Designing a nanobody against an LSM domain protein

The target is an LSM domain protein from Eubacteriales: MVNIWDFANSSIVKLRTIEGNEYKGKVVCVDDAEEDEEVTEDSITIDVKGKYIGFNQSEIEIIEEVK

The starting binder is a 126-residue nanobody: QVQLQESGGGLVAAGGSLRLSCAASGNSRRLSVMGWYRQAPGKERELVASISRLGVTNYADSVKGRFTISRDNAKNTVYLAMASLKPEDTAVYYCAAIRPHIRIFPPDDPAAYNYWGQGTQVTVSS

All structures and binding changes here are computed predictions, unconfirmed by measurement. Numbering runs sequentially along each chain, not by an antibody scheme.

The nanobody's CDR2 lies against the target's strand residues K26 to D31. CDR1 reaches the target's D31, E34 and Y52, while CDR3 touches D31 and Y52 and forms salt bridges with E37 and E59. Each step makes substitutions in the binder's best sequence so far, the parent sequence, and is judged against it.

Binder S52, in CDR2, rests against target V28 and hydrogen-bonds to its backbone. What does S52D do?

Result: Predicted affinity is lower, and no reliable pose emerges. Aspartate may be too large or too charged for this spot.

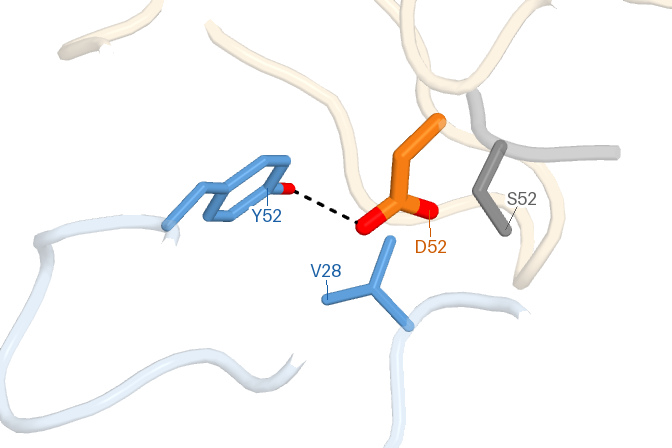
S52D beside target V28 and Y52, with the old side chain gray, the new one orange and target residues blue. These views use one predicted model apiece and draw its polar contacts as dashes; the description keeps to bonds found in a majority of the models.

Binder P106, in CDR3, grazes target G50 and K51. How does P106R fare?

Result: It ranks better and becomes the parent sequence. Arginine only brushes target K49, G50 and K51, and binder S32 and R99 lose their bonds to target D31 and E37. The contacts do not explain the gain.

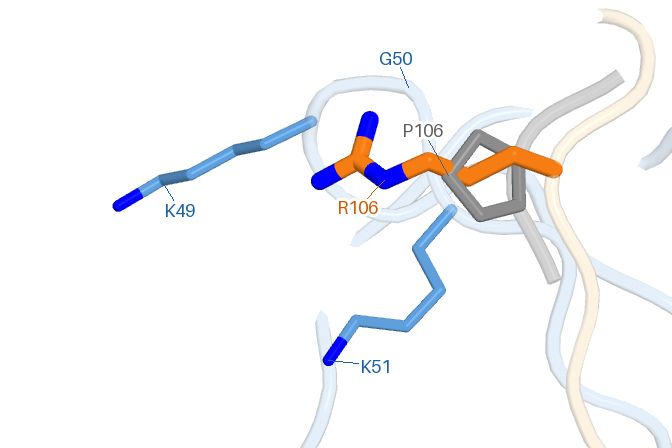
P106R with target K49, G50 and K51.

Binder R53 touches target C29, hydrogen-bonds to the V30 backbone and pairs with the charge of D31; binder P107 leans on target Y52. What follows from R53L/P107L?

Result: Computed binding goes down. Binder L107 still meets target Y52, but L53 only skims the strand. Either substitution could be responsible.

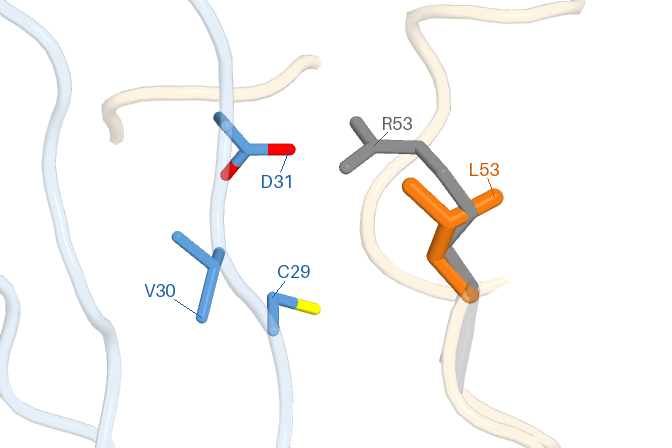
R53L with target C29, V30 and D31.

Binder S32 contacts target C29, while binder F105 lies against target Y52 and shares a backbone hydrogen bond with it. What about S32D/F105P?

Result: The design ranks far worse, with no dependable pose. Proline cannot donate a backbone hydrogen bond, and aspartate brings negative charge near target D31; either may contribute.

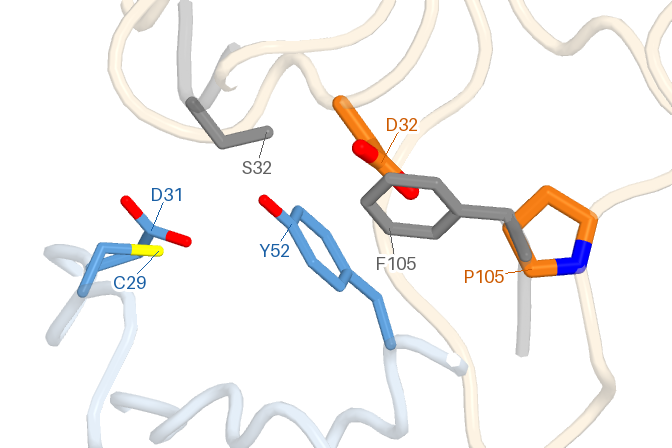
F105P and S32D with target C29, D31 and Y52.

Binder R30 forms a salt bridge with target D32, and binder P100, I104 and F105 touch target D31, K51 and Y52 respectively. Where does R30P/P100L/I104N/F105Y lead?

Result: It is predicted to weaken binding. Binder Y105 keeps phenylalanine's contacts, but P30 and L100 make no lasting contact and N104 only light ones. These combined losses may account for the drop.

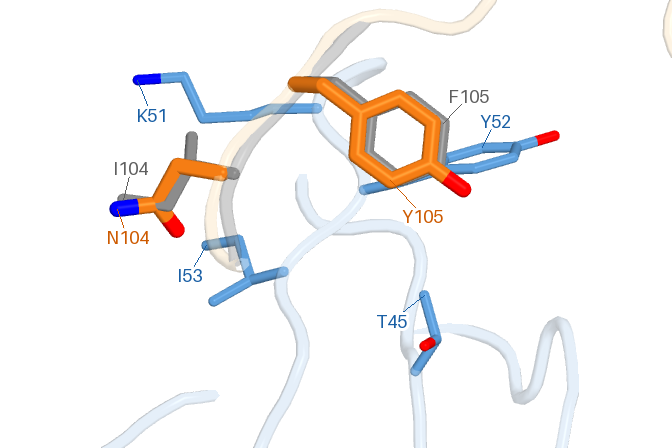
F105Y and I104N with target T45, K51, Y52 and I53.

Binder R30, S52 and R53 bond to target D32, V28 and V30/D31 respectively, and binder R103 to target G54 and E59. What happens with R30Y/S52Y/R53K/R103Q?

Result: Predicted affinity is far lower, and the pose is uncertain. Crowding at binder position 52 or lost salt bridges could be the cause.

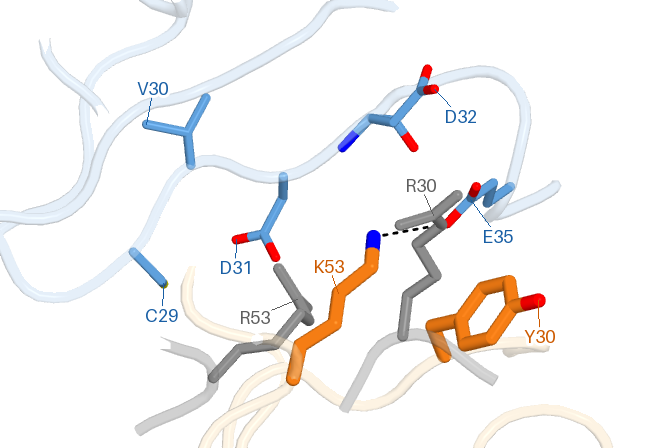
R30Y and R53K with target C29, V30, D31, D32 and E35.

Binder S52 sits against target V28, and binder I104 against target K51. How does S52E/I104W compare?

Result: It ranks far worse and yields no trustworthy pose. Both side chains grow, so either may fail to fit.

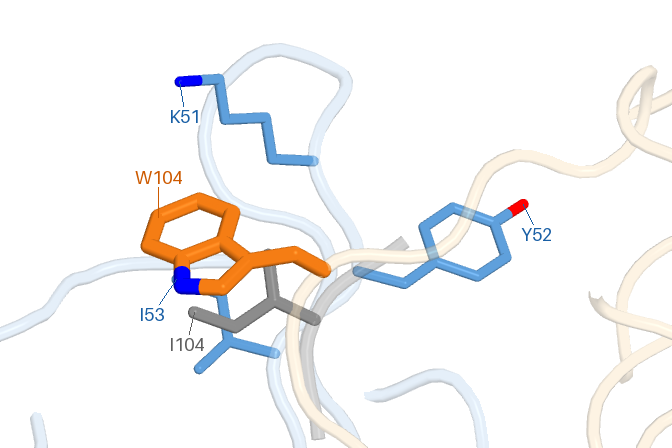
I104W with target K51, Y52 and I53.

Binder R53 engages target C29, V30 and D31. What does R53I do alone?

Result: Computed binding stays about the same, and the parent sequence stands. Isoleucine keeps only the C29 contact, so arginine's salt bridge appears dispensable.

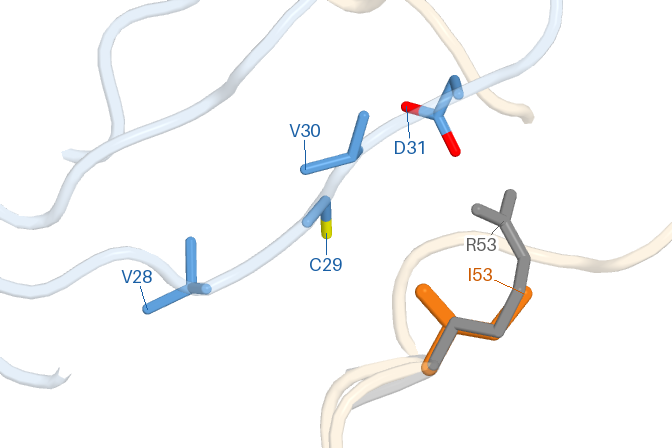
R53I with target V28, C29, V30 and D31.

Binder P107 rests on the ring of target Y52. What is the effect of P107S?

Result: Predicted affinity is lower, although serine still touches target Y52 and adds a backbone hydrogen bond with G50. Proline may help by stiffening the loop, which would also fit the earlier decline involving P107L.

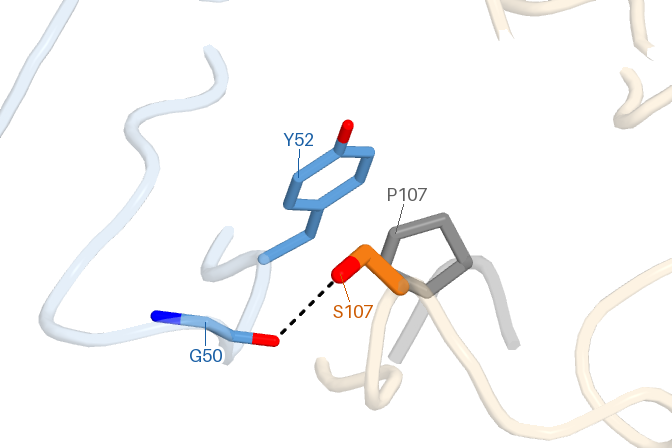
P107S with target G50 and Y52.

Binder S52 contacts both the side chain and the backbone region of target V28. What does S52F bring?

Result: Computed binding goes down sharply, with no convincing pose. Every larger residue tried here, charged or aromatic, accompanies a loss, which suggests there is little room.

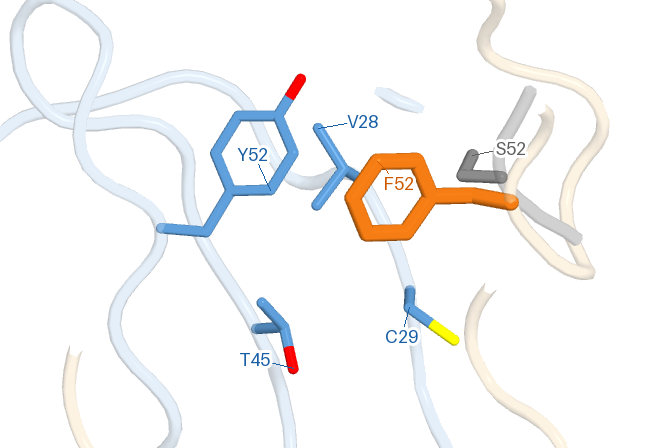
S52F with target V28, C29, T45 and Y52.

Binder S32 touches target C29, and binder F105 meets target Y52 through its ring and backbone. How does S32A/F105Y do?

Result: It ranks better and is carried forward. Binder A32 only grazes target C29, and Y105 preserves the Y52 contacts. Binder L54 gains a backbone hydrogen bond with target V28, and R99 regains its salt bridge with target E37. The loops may sit more favorably, though neither substitution can be credited alone.

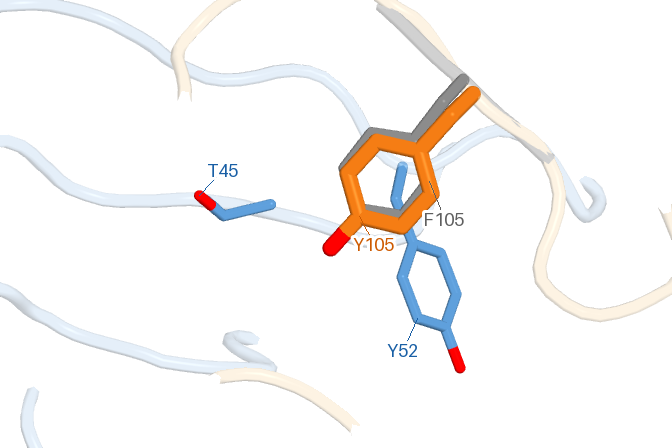
F105Y with target T45 and Y52.

Binder S52 bonds to target V28, and R53 to target V30 and D31. Binder I102 touches target G54 and N56, while N114 has no persistent contact. What comes of S52A/R53Q/I102V/N114H?

Result: Predicted affinity is higher, making this the new parent sequence. Binder A52 fits against target V28 without serine's hydrogen bond, and Q53 touches target C29 and hydrogen-bonds to V30 and D31. Binder V102 makes only faint contact and H114 none that lasts. Binder H101 now engages target D31, D32 and V39, perhaps outweighing binder R30's lost hold on target D32 and E34.

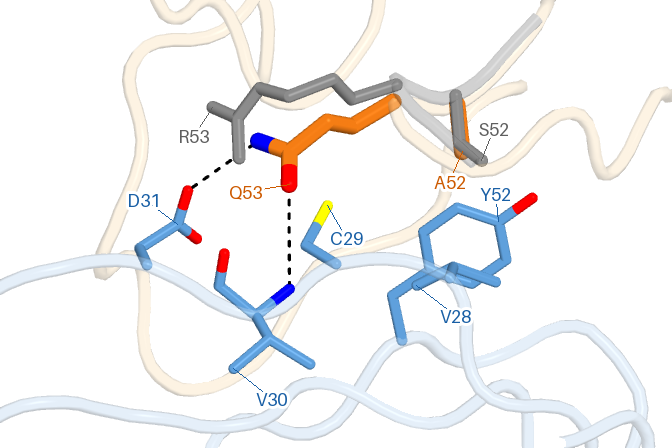
R53Q and S52A with target V28, C29, V30, D31 and Y52.

Binder L54 covers target A8, V27, V28 and C29, and V56 lies on target K26 and V28. Binder P100 meets target D31, and V102 brushes target G54. What about L54E/V56I/P100A/V102P?

Result: The design ranks far worse. Binder I56 and A100 keep their partners and P102 stays peripheral, but E54 loses target A8 and C29. Binder Q53 and H101 also lose bonds. A charge on this nonpolar patch is one plausible cause.

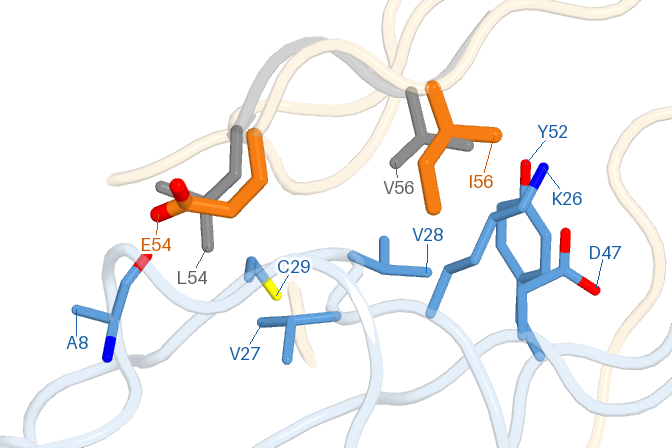
L54E and V56I with target A8, K26, V27, V28, C29, D47 and Y52.

Binder V33 and Y105 both press against target Y52. What does V33P/Y105W change?

Result: It is predicted to weaken binding greatly. Binder W105 retains tyrosine's contacts, while P33 leaves target Y52 and P100 leaves target D31. Proline may distort CDR1, though tryptophan's bulk could also matter.

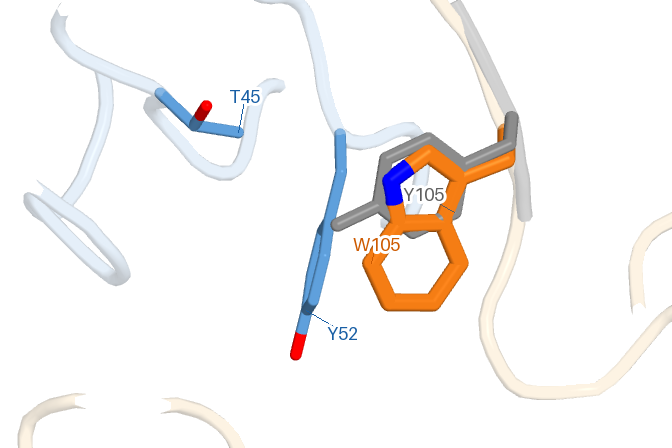
Y105W with target T45 and Y52.

Binder S28, in CDR1, has no steady partner on the target. How does S28D fare?

Result: It ranks about the same and is not kept. Aspartate comes near the like charge of target E34, apparently at little cost.

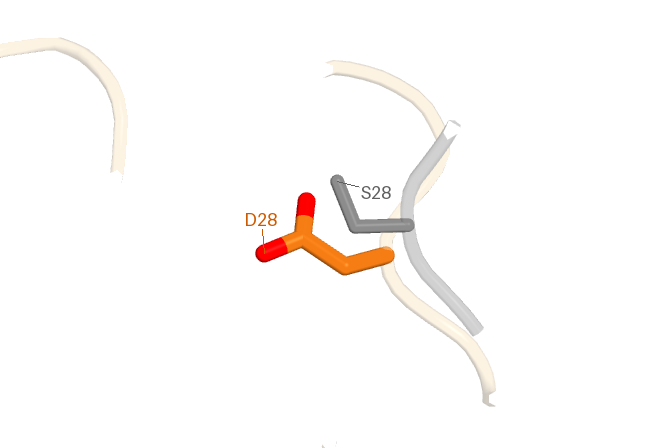
S28D, with no target residue close enough to be drawn.

Binder Q53 engages target C29, V30 and D31, and Y105 target Y52. Binder V102 and R106 lightly touch target G54 and K49 to K51 respectively. What follows from Q53R/V102P/Y105F/R106P?

Result: Predicted affinity is far lower. Binder R53 restores the salt bridge to target D31, F105 keeps target Y52, and both prolines touch only lightly. Binder H101 loses target D31, D32 and V39, so the prolines may reshape CDR3. Undoing P106R, earlier beneficial on its own, could contribute.

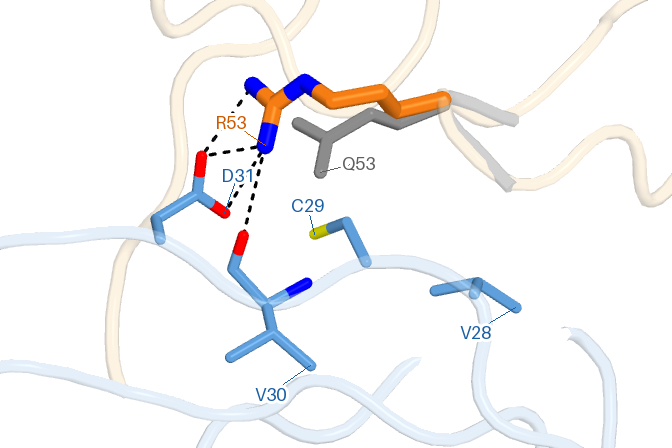
Q53R with target V28, C29, V30 and D31.

Binder L54 covers the patch around target V28, and binder H101 contacts target D31, D32, V39 and S43. What happens with L54Y/H101Q?

Result: Computed binding goes down. Both new residues keep the old contacts and add to them, while binder R103 swaps a hydrogen bond to target N56 for one to G54. The contacts offer no clear explanation.

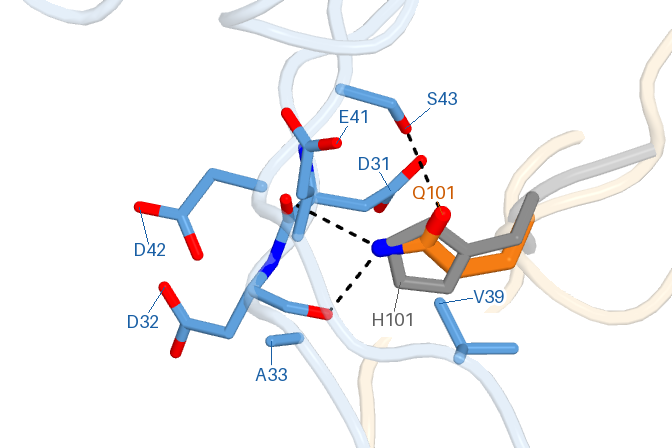
H101Q with target D31, D32, A33, V39, E41, D42 and S43.

Binder R30 now forms a salt bridge with target D31, and binder Y105 lies against target Y52. What does R30K/Y105F do?

Result: Predicted affinity is about unchanged, so the parent sequence stays. Binder K30 has no stable contact, R29 pairs with target E37, and F105 keeps target Y52. Neither the R30 salt bridge nor tyrosine's hydroxyl seems essential.

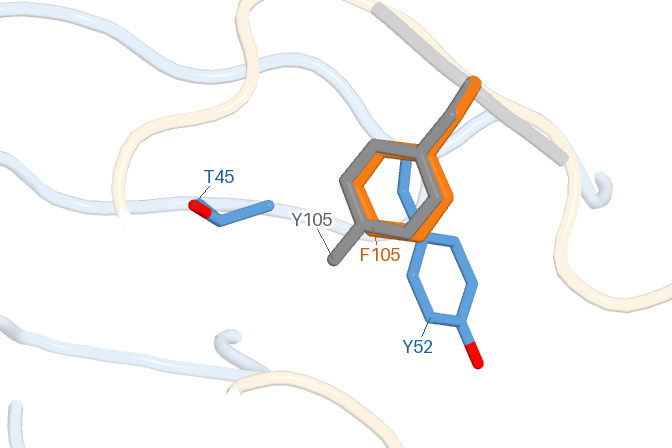
Y105F with target T45 and Y52.

The best design overall carries S32A/S52A/R53Q/I102V/F105Y/P106R/N114H and ranks far better than the start, with a confidently predicted interface.

Its sequence is: QVQLQESGGGLVAAGGSLRLSCAASGNSRRLAVMGWYRQAPGKERELVASIAQLGVTNYADSVKGRFTISRDNAKNTVYLAMASLKPEDTAVYYCAAIRPHVRIYRPDDPAAYHYWGQGTQVTVSS

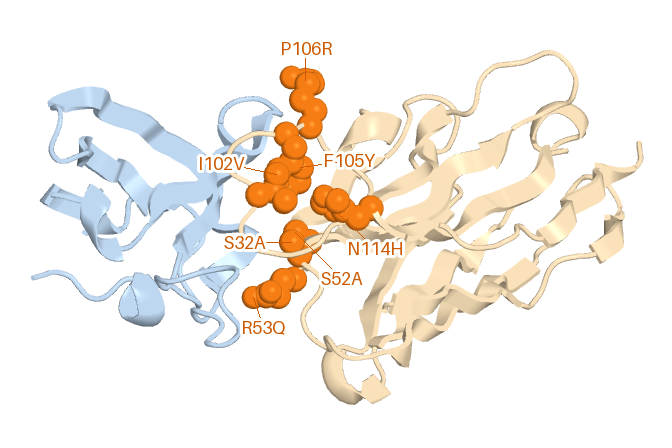
The final complex, with the target pale blue, the binder pale orange and side chains that differ from the start as orange spheres.

What does this target want from a binder? Along the target's K26 to D31 strand, the predictions favor a small residue at binder position 52 and nonpolar side chains at 54 and 56, with leucine at 54. Binder position 53 needs no charge: glutamine serves in the best design, and isoleucine is tolerated.

Around target Y52, they favor binder V33, tyrosine or phenylalanine at 105 with its backbone hydrogen bond, and proline at 107, with arginine preferred to proline at 106. The best design also keeps binder H101 against target D31 and V39, R103 bonded to target G54, N56 and E59, and I104 against target K51, although no step tests these individually.

Above all, the predictions argue against bulky or acidic residues at binder position 52. They also counsel caution with a charge at 54 and with new prolines in CDR1 or CDR3, which appear only in combinations that rank worse. Extra contacts alone do not guarantee higher predicted affinity.